Mutating a nanobody against a halobacterial transcription regulator

The target is a transcription regulator from Halobacteria, possibly a single domain of it: MSTFEHKTDAEILETLLEHAPVHVTDLAMATDTHAITVDQTCSRLYQQGLIYPLGRGCYKVTDAGRRLVETECDL

The starting nanobody, numbered sequentially along its chain, is: QVQLVESGGGLVQAGGSLRLSCAASGNILSRGLMGWYRQTPGSQRELVATIEILNGKFAGNTNYVDSVKGRFTISGDNAKNTVYLQMSSLKPEDTAVYYCNLLQLSRKERSLYQYWGQGTQVTVSS

Folding the sequences together gives this model.
Amino acid sequence: MSTFEHKTDAEILETLLEHAPVHVTDLAMATDTHAITVDQTCSRLYQQGLIYPLGRGCYKVTDAGRRLVETECDL
Amino acid sequence: QVQLVESGGGLVQAGGSLRLSCAASGNILSRGLMGWYRQTPGSQRELVATIEILNGKFAGNTNYVDSVKGRFTISGDNAKNTVYLQMSSLKPEDTAVYYCNLLQLSRKERSLYQYWGQGTQVTVSS
């Protein structure tokens, strides 16, 4: 009941934070991750309240998602 | 390396109140999201409420699914590493198994780790 195999979830969320709003295909290229996997990851991050859709496959990071992954040096 | 233990579920009549508790033990990291999901048979787990963890402590940043806004309140007790869900004005539609959830970031590993409790049943009778 524990940890998970969602290591790419953090990388995808971080990439979204740097580049959002961004389309899932651009996100797939940026993370070297198959588009289907990126789509599934974005669905999970959305269910977790970390990103939200802008329509047509584009996403933006919520304030909670931003605070989860940003460093203390981020502006 | 984290265990989550829920308590406080039970049977209650519509309009009543319950308070769920989730105590976390183990290695709590500096950034995370802790809260509650719920699930009915045949459906996926639905996020209910979350509270953010910043600098290893519960922050005042909370989020709720629309169907519970104004009725449920999530809060945290840093001394006990415990999150509470105060549920008021309960409806039969709130009947579900409620699962505590912790999502936390390991910066060293660049990984999101997710932990689940065992679940606690909430049943709201009409």
């Amino acid at each position: 009941m524990s940890t998970f195999e969602h290591k790419t979830d953090a990388e995808i969320l971080e990439t979204l934070l740097e580049h959002a709003p961004v389309h899932v295909t651009d996100l797939a290229m940026a993370t070297d991750t198959h588009a289907i996997t990126v789509d599934q990851t974005c669905s999970r991050l959305y269910q977790q309240g970390l990103i939200y859709p802008l329509g047509r496959g584009c996403y933006k990071v919520t304030d909670a998602g931003r605070r989860l992954v940003e460093t203390e040096c981020d502006l | 390396q984290v265990q989550l233990v829920e308590s406080g579920g039970g049977l209650v009549q519509a309009g009543g109140s319950l308070r769920l508790s989730c105590a976390a033990s183990g290695n709590i990291l500096s950034r995370g999201l802790m809260g509650w999901y719920r699930q009915t048979p045949g459906s996926q787990r639905e996020l209910v409420a979350t509270i953010e963890i910043l600098n290893g402590k519960f922050a005042g940043n909370t989020n709720y699914v629309d169907s519970v806004k104004g009725r449920f309140t999530i809060s945290g007790d840093n001394a006990k590493n415990t999150v509470y869900l105060q549920m008021s004005s309960l409806k039969p539609e709130d009947t579900a198994v409620y699962y505590c959830n912790l999502l936390q970031l390991s910066r060293k590993e660049r990984s999101l780790y997710q932990y689940w409790g065992q679940g606690t049943q909430v049943t709201v009778s009409s």

All structures and binding effects described here are computed, and none has been measured.

Round 1 mutates Arg107 to Thr in the binder's CDR3, and predicted binding deteriorates sharply relative to the parent sequence. The arginine hydrogen-bonds to the backbone of target Val69 and Glu70 and rests against Thr71. Threonine is probably too short to do this, although the mutant cannot be placed reliably enough to tell. Arg107 stays.

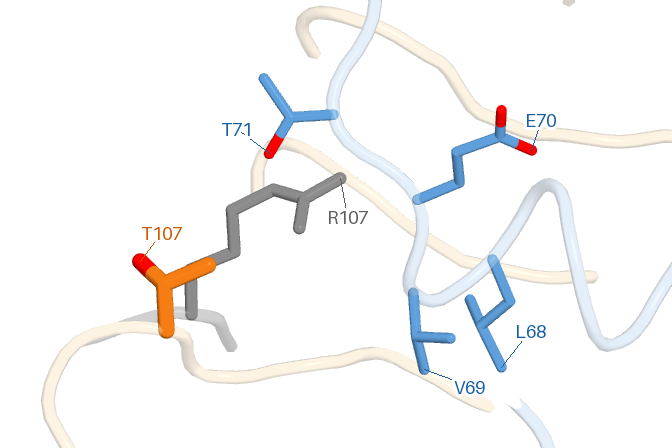
Arg107 to Thr near target Val69, Glu70 and Thr71, with the old side chain gray, the new one orange and target residues blue. Each close-up shows one of several predicted models, with close polar atoms joined by dashes; the description keeps to bonds found in a majority of the models.

In round 2, as long as the CDR3 mutation Tyr115 to Asp is included, the binder is expected to underperform the parent. The tyrosine lies against target Thr3, whereas aspartate only grazes Ser2 and Thr3. A small, charged group is likely a poor substitute for the broad ring, and tyrosine is kept.

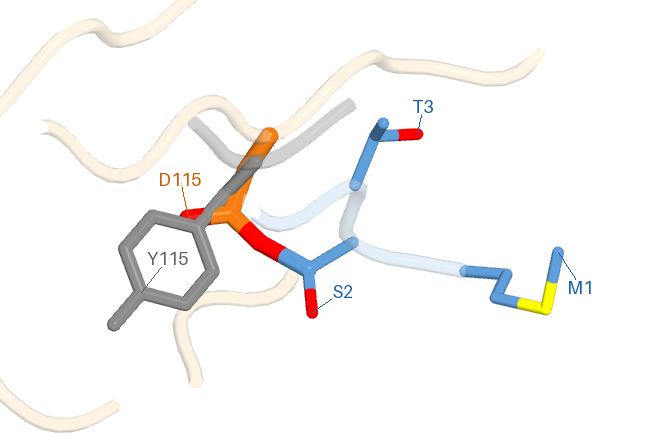
Tyr115 to Asp beside target Met1, Ser2 and Thr3.

With Leu105 to Val in CDR3, round 3, computed binding comes out weaker than for the parent. Both side chains meet target Leu68, so the contacts offer no clear explanation. Leucine remains.

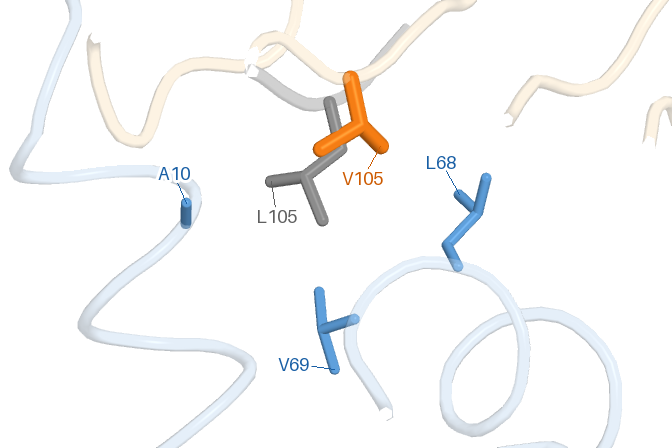
Leu105 to Val beside target Ala10, Leu68 and Val69.

Round 4 tries Arg110 to Gly, also in CDR3, and the prediction reads as a loss in affinity. The arginine forms a salt bridge with Glu14 on a target helix, while glycine merely brushes Lys7 and Ala10. Losing the charge pair is a plausible cause, as is the flexibility glycine adds to a loop. The mutation is dropped.

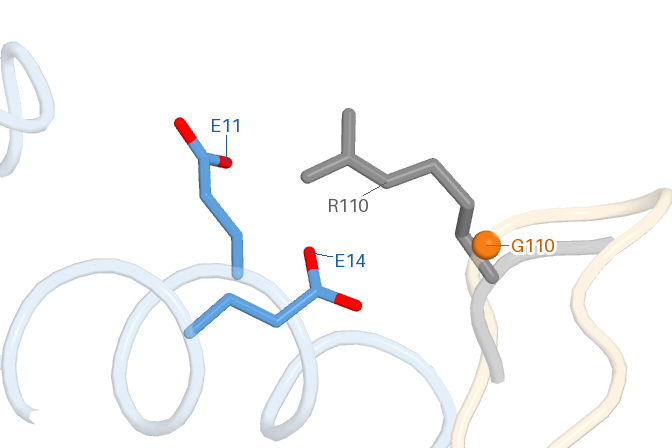
Arg110 to Gly near target Glu11 and Glu14.

With Gln114 to Glu in place in CDR3, the round 5 binder outperforms the parent in the model. Glutamine hydrogen-bonds to target Gln48. Glutamate keeps that bond, adds one to His6 and pairs its backbone with that of Phe4. A carboxylate is a good acceptor for histidine, and it may help hold the loop along the target's N-terminal strand. This becomes the parent sequence.

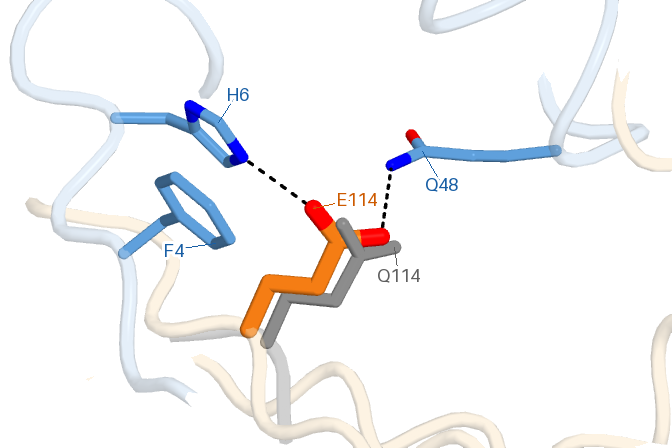
Gln114 to Glu with target Phe4, His6 and Gln48.

The round 6 variant, Gly32 to Ile in CDR1, shows reduced predicted binding. Isoleucine, like glycine, hardly reaches target Leu68. Elsewhere, binder Arg31 gains contact with target Glu70, but binder Arg31 and Leu112 both lose Leu68, and Arg107 loses its bond to the Glu70 backbone. The added bulk seems to unsettle its neighbors, so glycine stays.

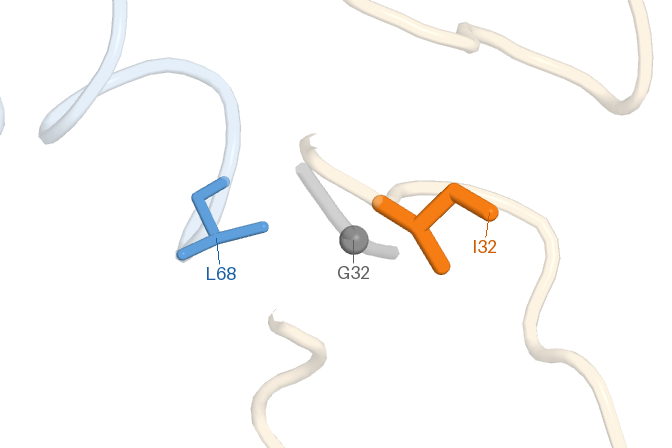
Gly32 to Ile near target Leu68.

Round 7 changes Leu103 to Phe in CDR3, and modelled binding deteriorates greatly. In the parent, the leucine makes only glancing contact with target Gln48, Leu50 and Leu68. The mutant yields no trustworthy placement, so crowding by the rigid ring is only a guess. Leu103 is retained.

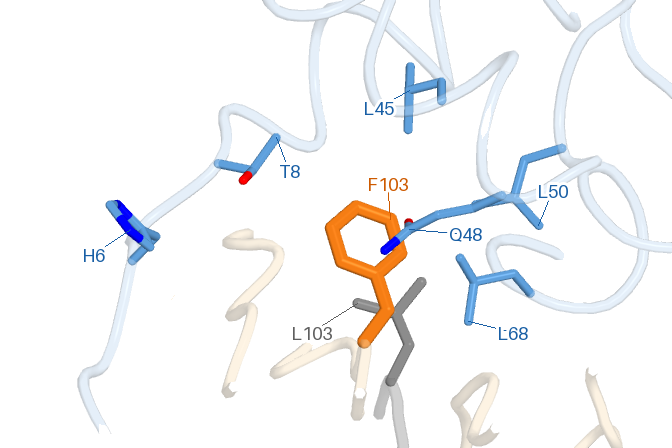
Leu103 to Phe among target His6, Gln48, Leu50 and Leu68.

In round 8, a binder carrying Gly32 to Trp is expected to fall far short of the parent. The ring scarcely meets target Leu68. Binder Arg31 gains a salt bridge to target Glu72 but again leaves Leu68, Arg107 again loses the Glu70 backbone, and binder Leu54 loses target Arg67. Together with isoleucine, this suggests that bulk here disturbs the surrounding contacts. Glycine is kept.

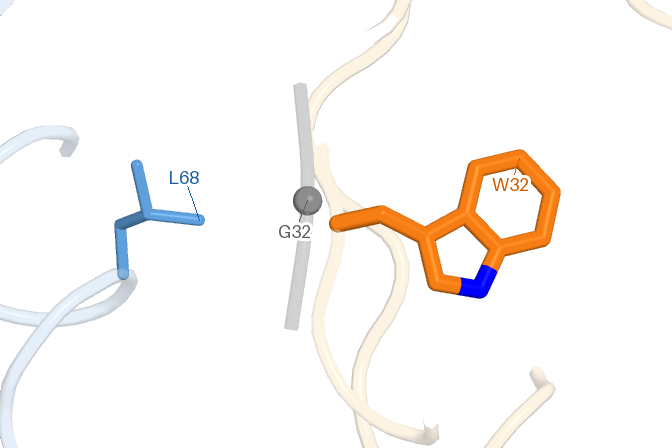
Gly32 to Trp near target Leu68.

With Tyr113 to Lys in CDR3, round 9, predicted binding comes out about equal to the parent's. Tyrosine lies against target Glu5 and hydrogen-bonds to it, while lysine only skims Phe4 and Glu5. No salt bridge forms despite the opposite charges, and the tyrosine's contacts appear dispensable. The parent is unchanged.

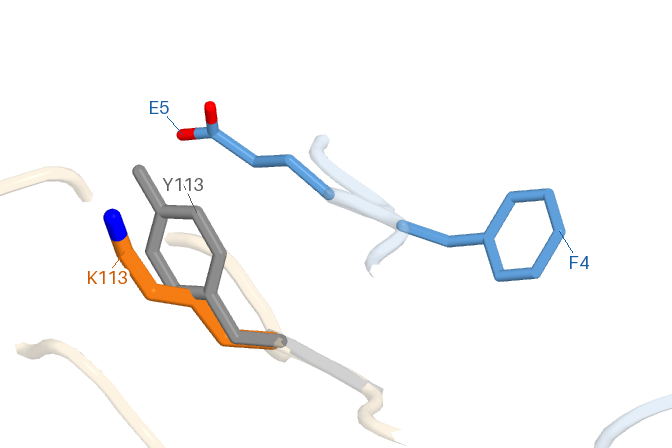
Tyr113 to Lys beside target Phe4 and Glu5.

Round 10 brings Leu112 to Met in CDR3, which reads as a gain in computed affinity. Both residues pair their backbone with target His6 and nestle against Asp9, Ala10 and Leu68, so the local contacts do not explain the gain. Separately, Leu47 in the binder's framework now meets target Gln48. Met112 is carried forward.

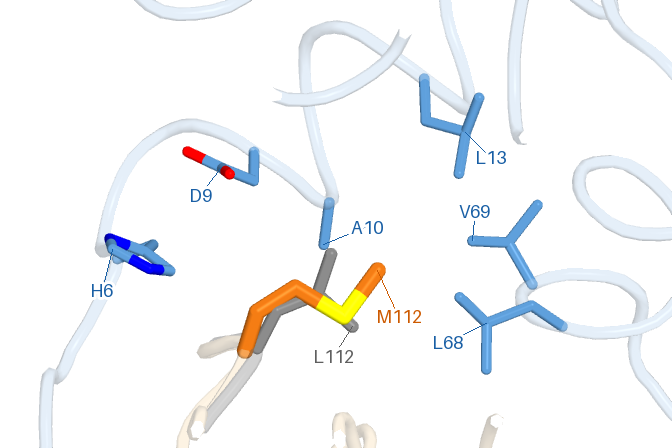
Leu112 to Met among target His6, Asp9, Ala10 and Leu68.

With both Leu105 to Tyr and Tyr113 to Phe in place, the round 11 binder is predicted to outperform the parent. Leu105 touches target Leu68 and Val69. Tyrosine keeps these, extends to Ala10 and Glu14, and hydrogen-bonds to Glu14, a suitable use for a nonpolar ring with a polar tip. Phe113 still lies against target Glu5 but lacks the hydroxyl to bond with it. Neither mutation can be credited alone, and both enter the parent sequence.

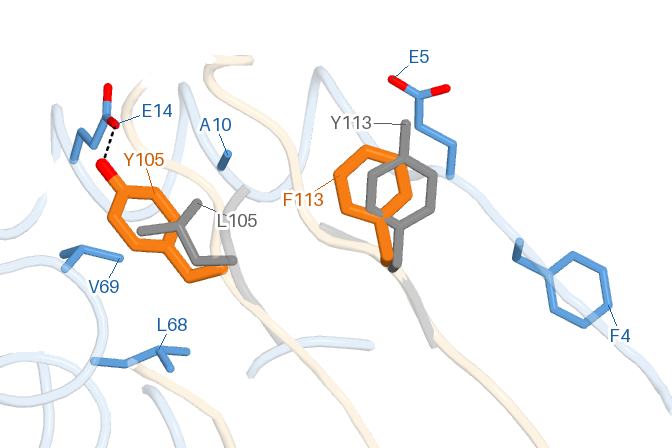
Leu105 to Tyr and Tyr113 to Phe with target Glu5, Ala10, Glu14, Leu68 and Val69.

The round 12 variant, Met112 back to Leu, shows essentially unchanged binding in the model. Leucine keeps the same backbone pairing and the same target neighbors, Asp9, Ala10 and Leu68. Methionine's earlier advantage may therefore depend on the surrounding sequence, since either flexible nonpolar residue serves here. Met112 remains.

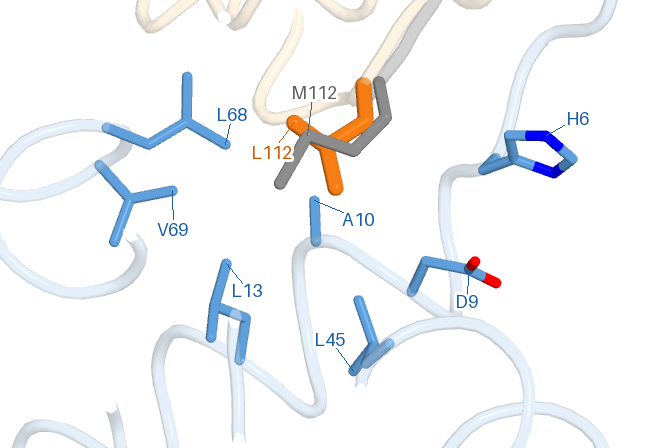
Met112 to Leu among target His6, Asp9, Ala10 and Leu68.

Round 13 mutates Ser111 to Met in CDR3, and predicted binding holds about steady. Serine hydrogen-bonds to target Glu5 and touches Lys7. Methionine gives up the bond but lies along Glu5, His6 and Lys7, while binder Arg110 gains a salt bridge to target Glu11. These changes may offset one another, and serine is kept.

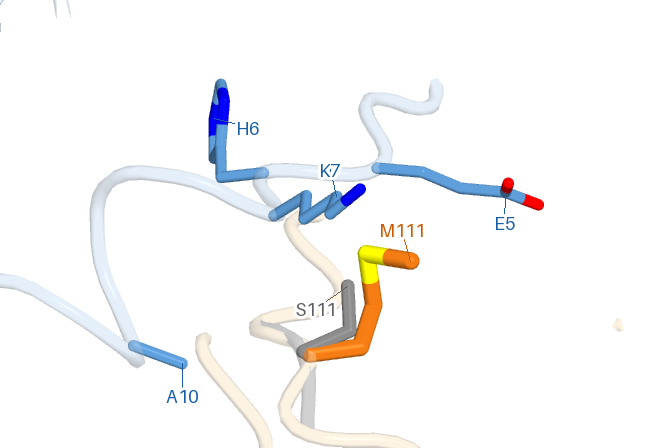
Ser111 to Met beside target Glu5, His6 and Lys7.

In round 14, as long as Glu114 to Ser is included, the binder is expected to trail the parent. The backbone pairing with target Phe4 survives, but the hydrogen bonds to His6 and Gln48 disappear. Serine is presumably too short to span the gap, and glutamate stays.

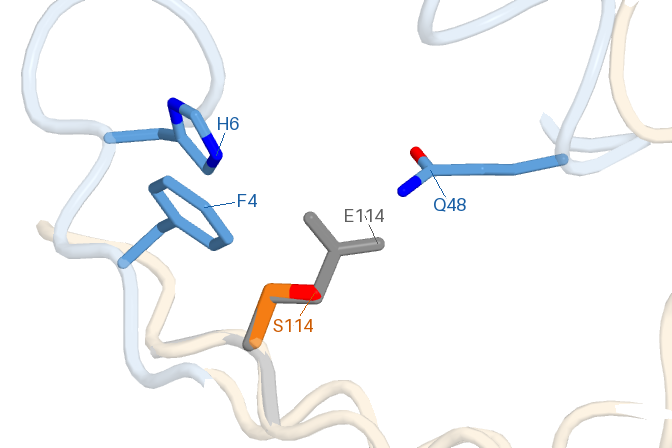
Glu114 to Ser with target Phe4, His6 and Gln48.

With Glu114 to Asn, round 15, computed binding comes out weaker than for the parent. Asparagine likewise keeps the backbone bond to target Phe4 and misses His6 and Gln48. Across the residues tried here, length seems necessary to reach Gln48, and the carboxylate seems to secure His6 as well. Glu114 is retained.

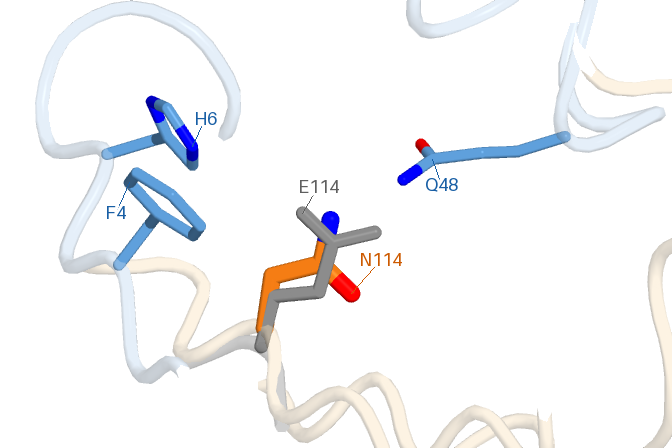
Glu114 to Asn with target Phe4, His6 and Gln48.

Round 16 tries Tyr105 to Asn, and the prediction suggests no real difference in affinity. The ring's contacts with target Ala10, Glu14, Leu68 and Val69 give way to a hydrogen bond with the Leu68 backbone. Binder Arg110 loses its bridge to Glu14, while binder Arg31 gains one to target Glu70. New polar contacts may compensate, so size alone cannot explain valine's earlier result. The parent keeps tyrosine.

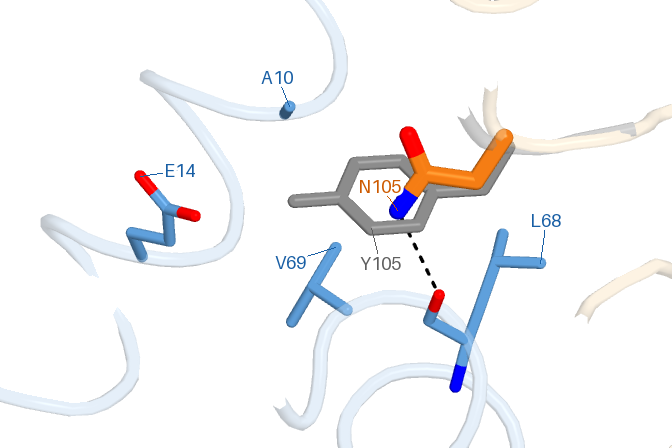
Tyr105 to Asn near target Ala10, Glu14, Leu68 and Val69.

The best design is the one from round 11, carrying Leu105 to Tyr, Leu112 to Met, Tyr113 to Phe and Gln114 to Glu. It is predicted to bind far better than the starting nanobody, with a confidently modelled interface: QVQLVESGGGLVQAGGSLRLSCAASGNILSRGLMGWYRQTPGSQRELVATIEILNGKFAGNTNYVDSVKGRFTISGDNAKNTVYLQMSSLKPEDTAVYYCNLLQYSRKERSMFEYWGQGTQVTVSS

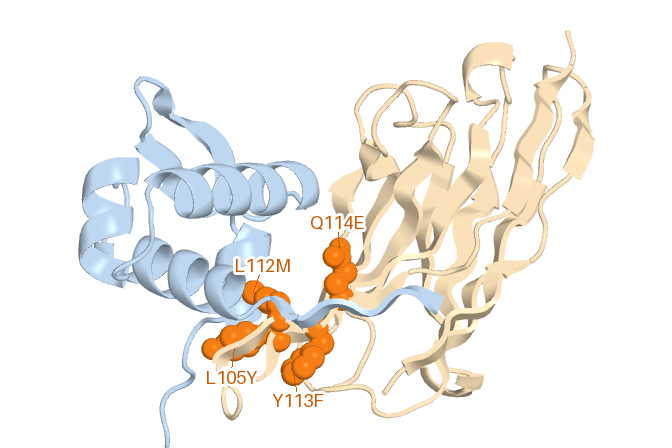
The whole final complex, with the target pale blue, the binder pale orange and side chains that differ from the start as orange spheres.

For this target, the predictions favor a CDR3 that runs along the N-terminal strand, with binder residues 112, 114 and 116 pairing their backbones with target His6, Phe4 and Ser2. On the binder, they favor glutamate at 114 to reach target His6 and Gln48, tyrosine at 115 against Thr3, and methionine or leucine at 112 against Ala10 and Leu68. Arginine is preferred at 107, for the backbone of target Val69 and Glu70, and at 110, facing Glu14. Position 105 accepts tyrosine or asparagine, and 111 and 113 tolerate the substitutions tried. Binder Glu52, Leu54 and Asn61 gather around target Arg67, but their importance is untested.

The predictions argue against shortening binder residues 107, 110 or 114, and against aspartate at 115 or valine at 105. They also disfavor added bulk at Gly32 and phenylalanine at 103, even though the original residues there make little direct contact with the target.